# A helical minibinder against ZraR

The starting design is a 63-residue minibinder that lays three helices against ZraR, a transcriptional regulatory protein from Bacteroidales. All structures and binding outcomes here are computed, not measured.

Target: MILIVDDDNAVRMALSLALERAGFEPLAVGNEAEALDAVRSGRVELVILDMNLTLSTTGRQGVEVLRKIRILQPDVPVIMITAWGTIPLAVETMNYGAADFVTKPWSNADVIAKIKKALARSSEQKARTCNDKTLEEIEADTIREVLRRCGGNLSEASKQLGITRQSLYRRIEKFKL

Starting design: MSEEEEKEIEEMIDAFVELMARRYKLKNPRKREKIRKELYEFLRKNPEFAPFFKEVVEEFREE

The two are predicted to dock like this:
């Protein structure tokens, strides 16, 4: 199921039809609360997320929603939809783990191609993660996940990890977390 | 916006609403008109999106 998050009903309708034509199952929602509920269900395999979910023109709400989705379901790729002229912000979302971005206006072919690419990469990463991880990579991933759950609270993260705070500091520096 | 551009947008919106109505079996004329108005207002404010909606309509007509 492909989740579409955009506050414009026109965009939701047009993207939904385009995805159905390409053989995907769309679910379109208009706000953050519905988007997070859909992601929590575990049925979403990809998210298309508009950076401007409210009347705000800054795109900060979309970045915040991206971060929350990445915490809830880190294996689900997120494609950001951004306004033209906000390329620096779009680059920033890639640092937060967005799989790709699309500028408005876009073509259906471009969006469908990016969806297919992101899904293929996600499937490969899952397979490799299960089979290719070293103990060091498992440790780094675990620390990263616990830090995200604790909102960066090192005292709480160290308790959950069962290590000293000093040991956690060393690992954070070692893995550049 | 020119009268020609406005007519092209209205024709495309009509085609899009008809596509929605056939695909989702929207029989309620008030719902159809609401969708039509929403699309018109969106495209008035965002005319660069018209090719995206045209592309969707054309892809379904080729079925």
């Amino acid at each position: 199921m492909i989740l579409i998050v955009d506050d414009d009903n026109a965009v939701r309708m047009a993207l939904s039809l385009a995805l159905e034509r390409a053989g995907f199952e769309p679910l379109a929602v208009g706000n953050e609360a519905e988007a997070l509920d859909a992601v929590r269900s575990g049925r979403v395999e990809l998210v298309i997320l508009d950076m401007n979910l409210t009347l705000s023109t800054t795109g900060r709400q979309g970045v915040e929603v991206l971060r929350k989705i990445r915490i809830l379901q880190p294996d689900v790729p997120v494609i950001m939809i951004t306004a033209w002229g906000t390329i620096p912000l779009a680059v920033e979302t890639m640092n937060y783990g967005a799989a790709d971005f699309v500028t408005k206006p876009w073509s259906n072919a471009d969006v469908i191609a990016k969806i297919k690419k992101a899904l293929a990469r996600s499937s490969e990463q899952k397979a490799r993660t299960c089979n290719d991880k070293t103990l060091e990579e498992i440790e780094a991933d675990t620390i990263r996940e616990v830090l995200r759950r604790c909102g960066g609270n090192l005292s709480e993260a160290s308790k959950q990890l069962g290590i000293t705070r000093q040991s956690l500091y060393r690992r954070i520096e070692k893995f550049k977390l | 916006m020119s009268e020609e551009e406005e007519k092209e947008i209205e024709e495309m919106i009509d085609a899009f609403v008809e596509l929605m109505a056939r695909r989702y079996k929207l029989k309620n004329p008030r719902k159809r008109e609401k969708i039509r108005k929403e699309l018109y207002e969106f495209l008035r404010k965002n005319p660069e999106f018209a090719p995206f909606f045209k592309e969707v309509v054309e892809e379904f007509r080729e079925e």

The binder covers the target helix running from N9 to R21, whose M13, A14 and L17 offer a nonpolar face. The binder's third helix also reaches target residues K104 to N108. Each trial makes replacements in the template, the best binder so far.

## Around target L17, E20 and R21

Binder Y24 lies against target L17 and E20, hydrogen bonding to the latter. Does Y24->W confer improved recognition of the target? No; predicted recognition is about the same, and the template stands. Tryptophan keeps the hydrogen bond and packs against target M13, S16 and L17, so either aromatic donor seems to serve.

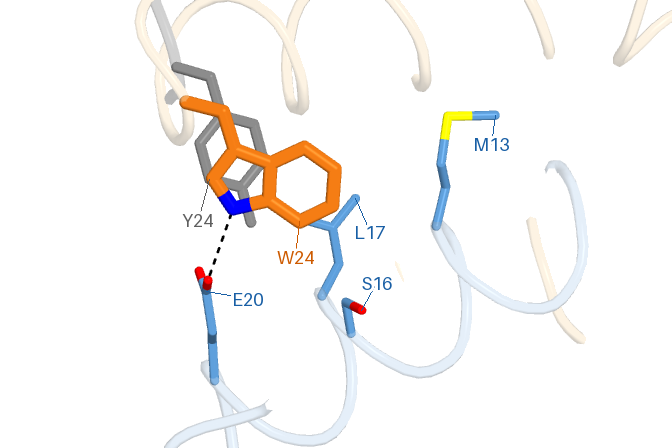
Y24->W beside target M13, S16, L17 and E20, with the old side chain gray, the new one orange and target residues blue. In every panel, a dashed line is a polar contact in that particular model; the description keeps to bonds found in a majority of the models.

Binder F60 rests on target L17 and R21. Does F60->W improve binding, or is it a liability? It greatly improves predicted binding and enters the template. W60 keeps those contacts, reaches target E20 and hydrogen bonds to the backbone of target L17. The broader ring and its NH donor, which phenylalanine lacks, probably explain the gain.

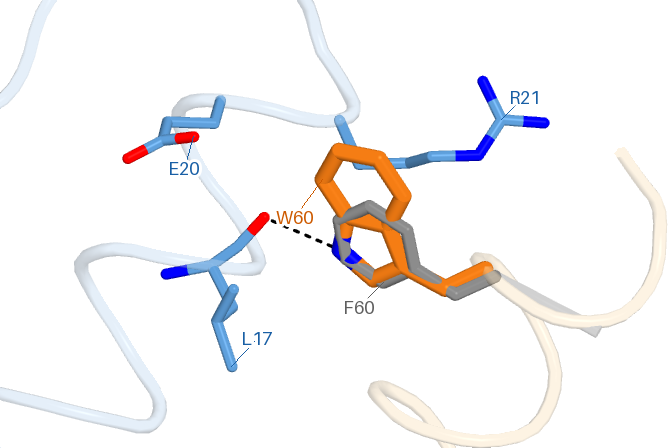
F60->W beside target L17, E20 and R21.

Besides W60, the binder has M20 against target M13 and L17, and V56 against L17. If M20->Y, V56->T and W60->Y were the only differences from the template, would binding remain the same? No, it is predicted to decrease. Y20 keeps methionine's partners, T56 adds a hydrogen bond to target N108, and Y60 bonds to the backbone of target L17 and R21 but loses E20. Extra hydrogen bonds may not repay reduced nonpolar packing, though no single replacement can be blamed.

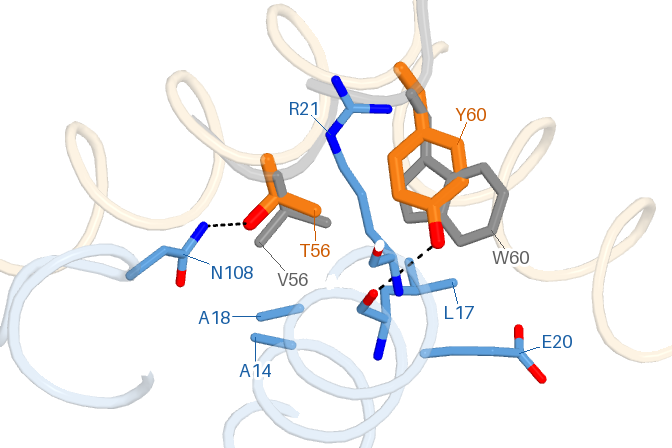
W60->Y and V56->T near target L17, E20, R21 and N108.

Binder E63 forms a salt bridge with target R21. Is binding worse or better with E63->D? Neither; the prediction hardly moves, and E63 stays. Aspartate makes the same bridge, suggesting that the chain's end can accommodate a shorter reach.

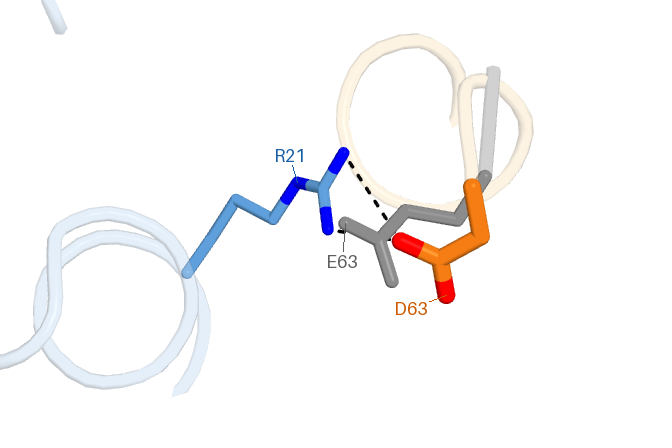
E63->D beside target R21.

## The nonpolar face and the neighboring loops

Binder F49 packs against target K104 and W106, F53 covers target A10 and A14, and E55 hydrogen bonds to the backbone of target N108. Could F49->L, F53->R and E55->D give a tighter hold? No, the predicted hold is far looser. The variant has no reliable placement on the target. Putting a charge against two alanines is a plausible cause, but the effects cannot be separated.

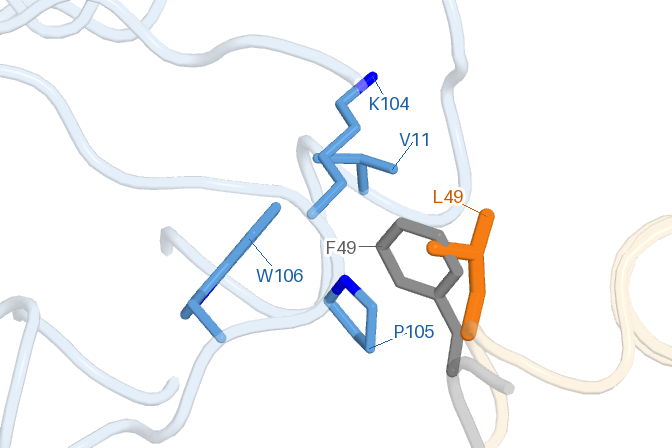
F49->L, laid onto the template's pose, near target V11, K104, P105 and W106.

Binder F16 spans target M13, A14 and L17, while E63 pairs with target R21. Do F16->L and E63->P confer improved recognition? No, predicted recognition worsens. L16 only grazes target L17, and P63 scarcely meets R21. Leucine seems too small to stand in for the ring, and proline cannot form a salt bridge; either loss could matter.

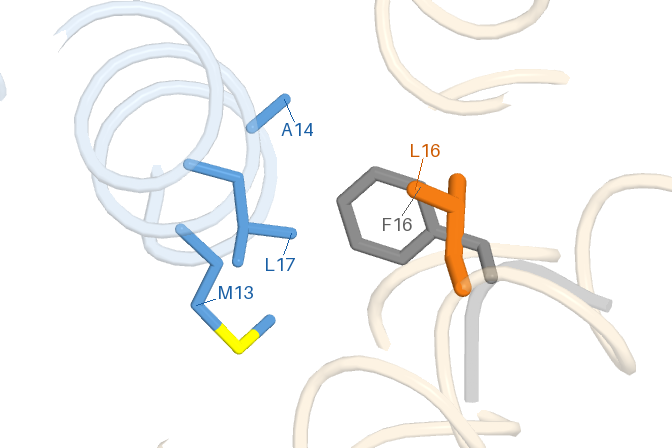
F16->L beside target M13, A14 and L17.

Binder F42 sits against target D8, A10 and V11, and Y24 against target L17 and E20. Do Y24->K and F42->Y improve binding, or are they a liability? They are a severe predicted liability. No dependable bound arrangement emerges. Lysine could in principle pair with target E20, but it gives up the ring's packing; this pair alone cannot show which change is responsible.

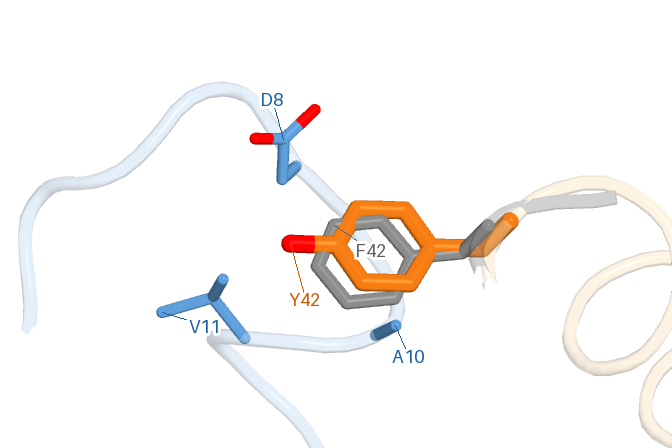
F42->Y beside target D8, A10 and V11.

Binder L19 touches target L17, and F42 still covers target D8, A10 and V11. If L19->W and F42->S were the only differences, would binding remain the same? No, it is predicted to fall sharply. Where the binder would sit becomes uncertain. Serine may leave a nonpolar patch bare, or tryptophan may crowd a space that fits leucine.

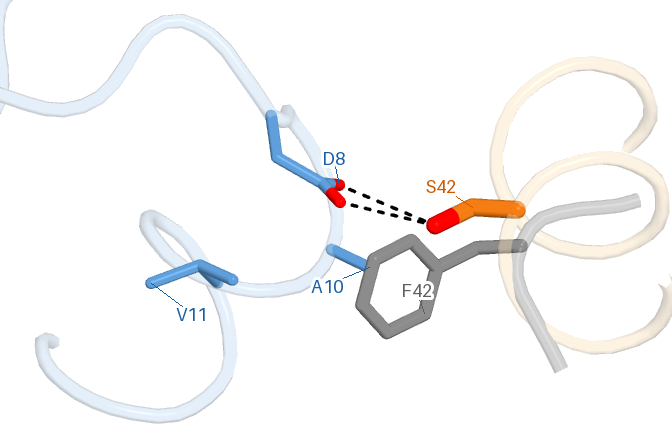
F42->S beside target D8, A10 and V11.

Is binding worse or better with L19->Q alone, replacing that leucine against target L17? Much worse, by prediction. Again the binder finds no convincing position. A polar amide presumably suits a leucine partner poorly, although so modest a contact hardly explains so large a loss. L19 may also support the binder's fold.

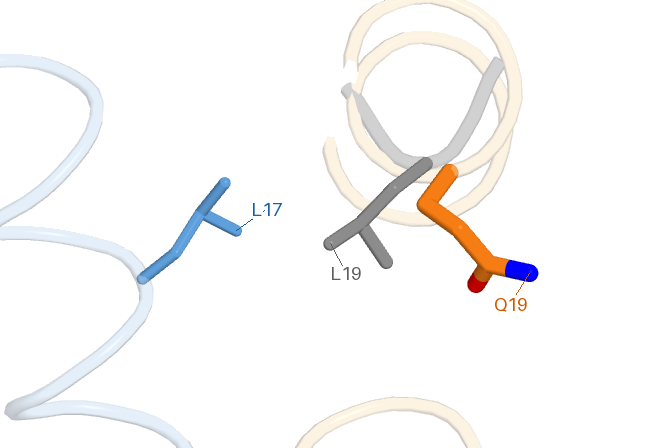
L19->Q, laid onto the template's pose, beside target L17.

Binder M20 meets target M13 and L17, and binder L39 meets target A10 and M13. Could M20->Y and L39->V give a tighter hold? Yes, a tighter hold is predicted, and both join the template. Y20 keeps the same partners, while V39 only brushes its own. The smaller valine may make room for the ring, which would fit Y20's poorer showing in the earlier variant that retained L39, though that one carried other replacements too.

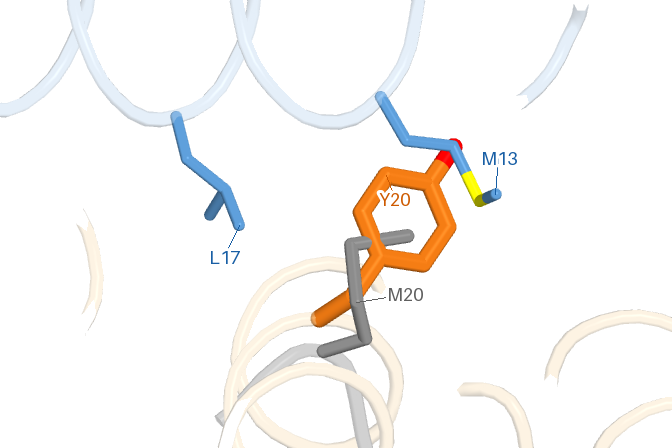
M20->Y beside target M13 and L17.

## The edges of the site

Binder F49 lies on target K104 and W106, while E59 hydrogen bonds to target N108 and, through its backbone, to target R21. Do F49->M and E59->V confer improved recognition? Yes, predicted recognition improves, and both are carried forward. M49 adds target P105, and binder F52 gains target S107. V59 gives up the N108 bond but keeps the backbone bond and packs against R21. Flexible methionine may follow the loop better, or valine may suit arginine's hydrocarbon stem.

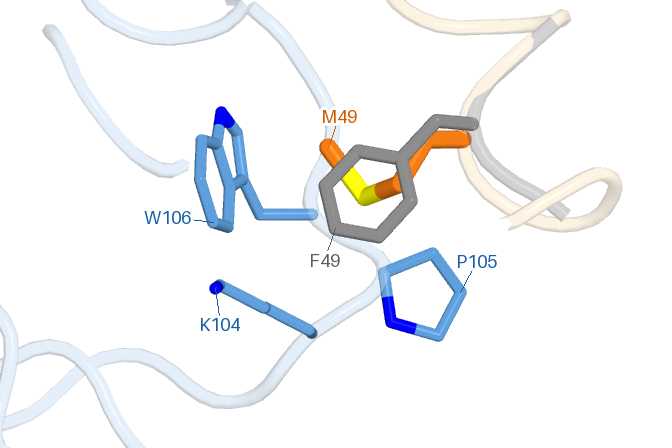
F49->M beside target K104, P105 and W106.

Binder R23 touches target L17 and forms a salt bridge with target E20. F42 covers target D8, A10 and V11, and E63 now only skims target R21. Do R23->V, F42->Y and E63->Q improve binding, or are they a liability? They improve predicted binding, and the template takes all three. V23 keeps only L17, Y42 keeps phenylalanine's partners, and Q63 settles against R21, while binder F52 loses a contact with target A18. The gain has no clear source, but the salt bridge appears dispensable. Y42's acceptance here also casts suspicion on Y24->K in their earlier pairing.

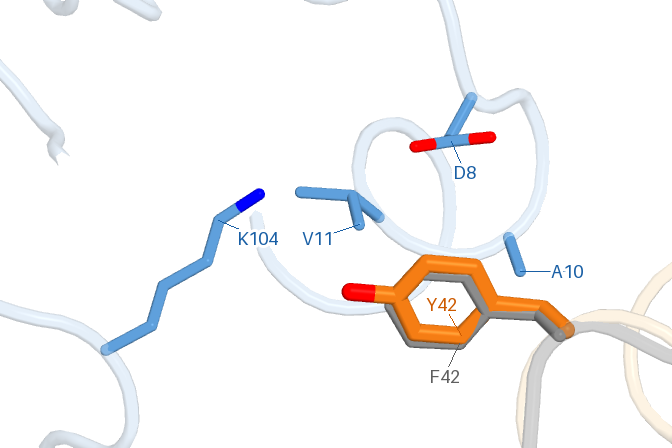
F42->Y near target D8, A10, V11 and K104.

## Across the central helix and the W106 loop

Binder F16 covers target M13, A14 and L17, and M49 lies along target K104 to W106. If F16->D and M49->F were the only differences, would binding remain the same? No, a large decrease is predicted. F49 keeps methionine's partners, but D16 retains only M13. Nearby packing shifts, with binder Y24 leaving target L17 and I35 leaving target M13. Since F49 served in earlier templates, the charge on the nonpolar face is the likelier culprit.

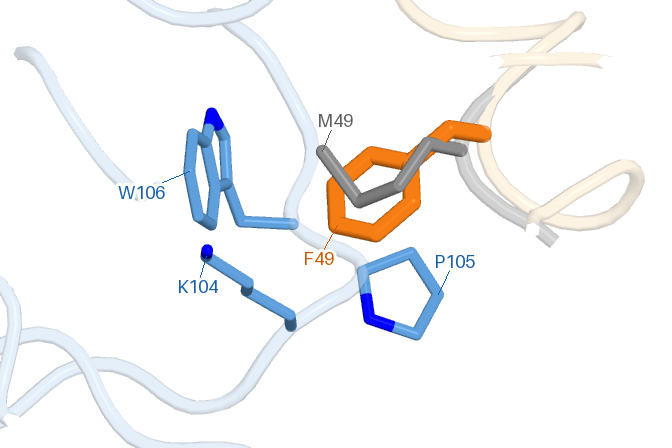
M49->F beside target K104, P105 and W106.

Binder W60 packs against target E20 and R21 and bonds to the backbone of target L17. Is binding worse or better with W60->Q? It is predicted to be far worse. Q60 keeps only R21, and binder Y24 again leaves target L17. Glutamine can donate hydrogen bonds but makes none to the target here, suggesting that the rigid ring both packs and positions the donor.

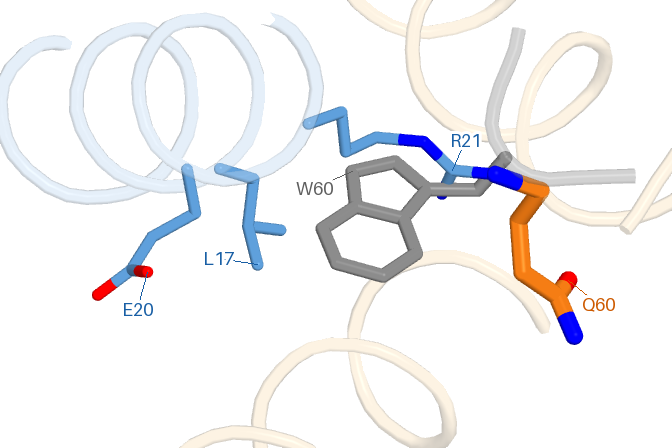
W60->Q beside target L17, E20 and R21.

Binder L19 touches target L17, while Y24 covers target S16, L17 and E20 and hydrogen bonds to E20. Could L19->D and Y24->R give a tighter hold? No, the predicted hold is looser. D19 makes no lasting target contact, and R24 trades its packing for a salt bridge with E20. That bridge apparently cannot repay the lost nonpolar cover. The contacts do not explain why this pair costs less than L19->Q did.

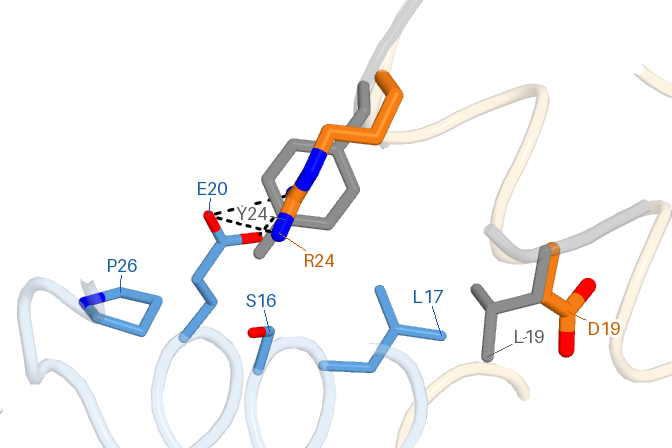
Y24->R and L19->D near target S16, L17, E20 and P26.

Binder M49 follows target K104 to W106, and V56 rests on target L17. Do M49->L and V56->Q confer improved recognition? No, predicted recognition worsens. L49 keeps the loop contacts. Q56 adds packing on target A18 and hydrogen bonds to its backbone and to target N108, but binder Y24 loses target L17. As with threonine, a polar group at 56 may cost more to bury than its bonds return, though neither was tried alone.

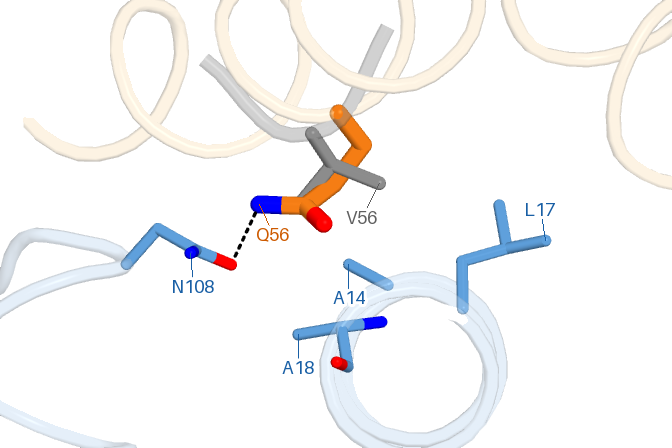
V56->Q near target A14, L17, A18 and N108.

## What ZraR wants from a binder

The best design carries M20->Y, R23->V, L39->V, F42->Y, F49->M, E59->V, F60->W and E63->Q. It is predicted to bind far better than the starting design, with a confidently modelled interface.

Final design: MSEEEEKEIEEMIDAFVELYARVYKLKNPRKREKIRKEVYEYLRKNPEMAPFFKEVVEVWREQ

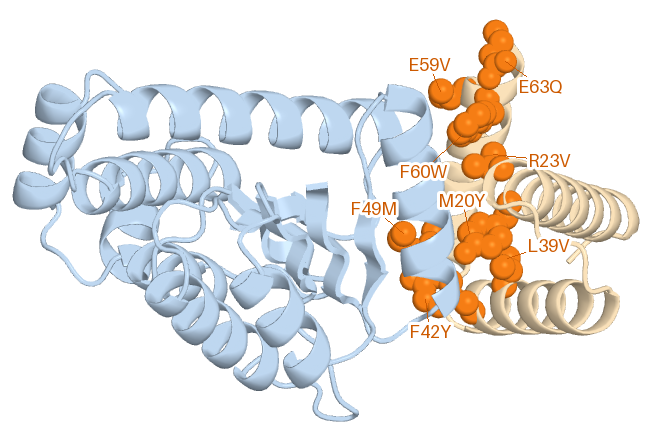
The final complex, with the target pale blue, the binder pale orange and side chains that differ from the start as orange spheres.

The predictions favor nonpolar cover over target M13, A14 and L17, supplied by binder F16, L19, Y20, F53 and V56, with Y20 accompanied by the small V39. The clearest preference is for tryptophan at binder position 60, which packs against target E20 and R21 while bonding to the target backbone. Binder position 24 takes an aromatic donor, tyrosine or tryptophan, facing target E20.

Toward the edges, the favored designs have an aromatic ring at binder position 42 over target A10 and V11, and M49 and F52 against the target's W106 loop. Binder positions 23, 59 and 63 can do without charge.

The predictions argue against shrinking the rings at binder positions 16, 24, 42 and 60, and against polar or charged side chains at 16, 19, 53 and 56, though much of that evidence comes from combined replacements. Added hydrogen bonds and salt bridges are not favored where they come at the expense of packing.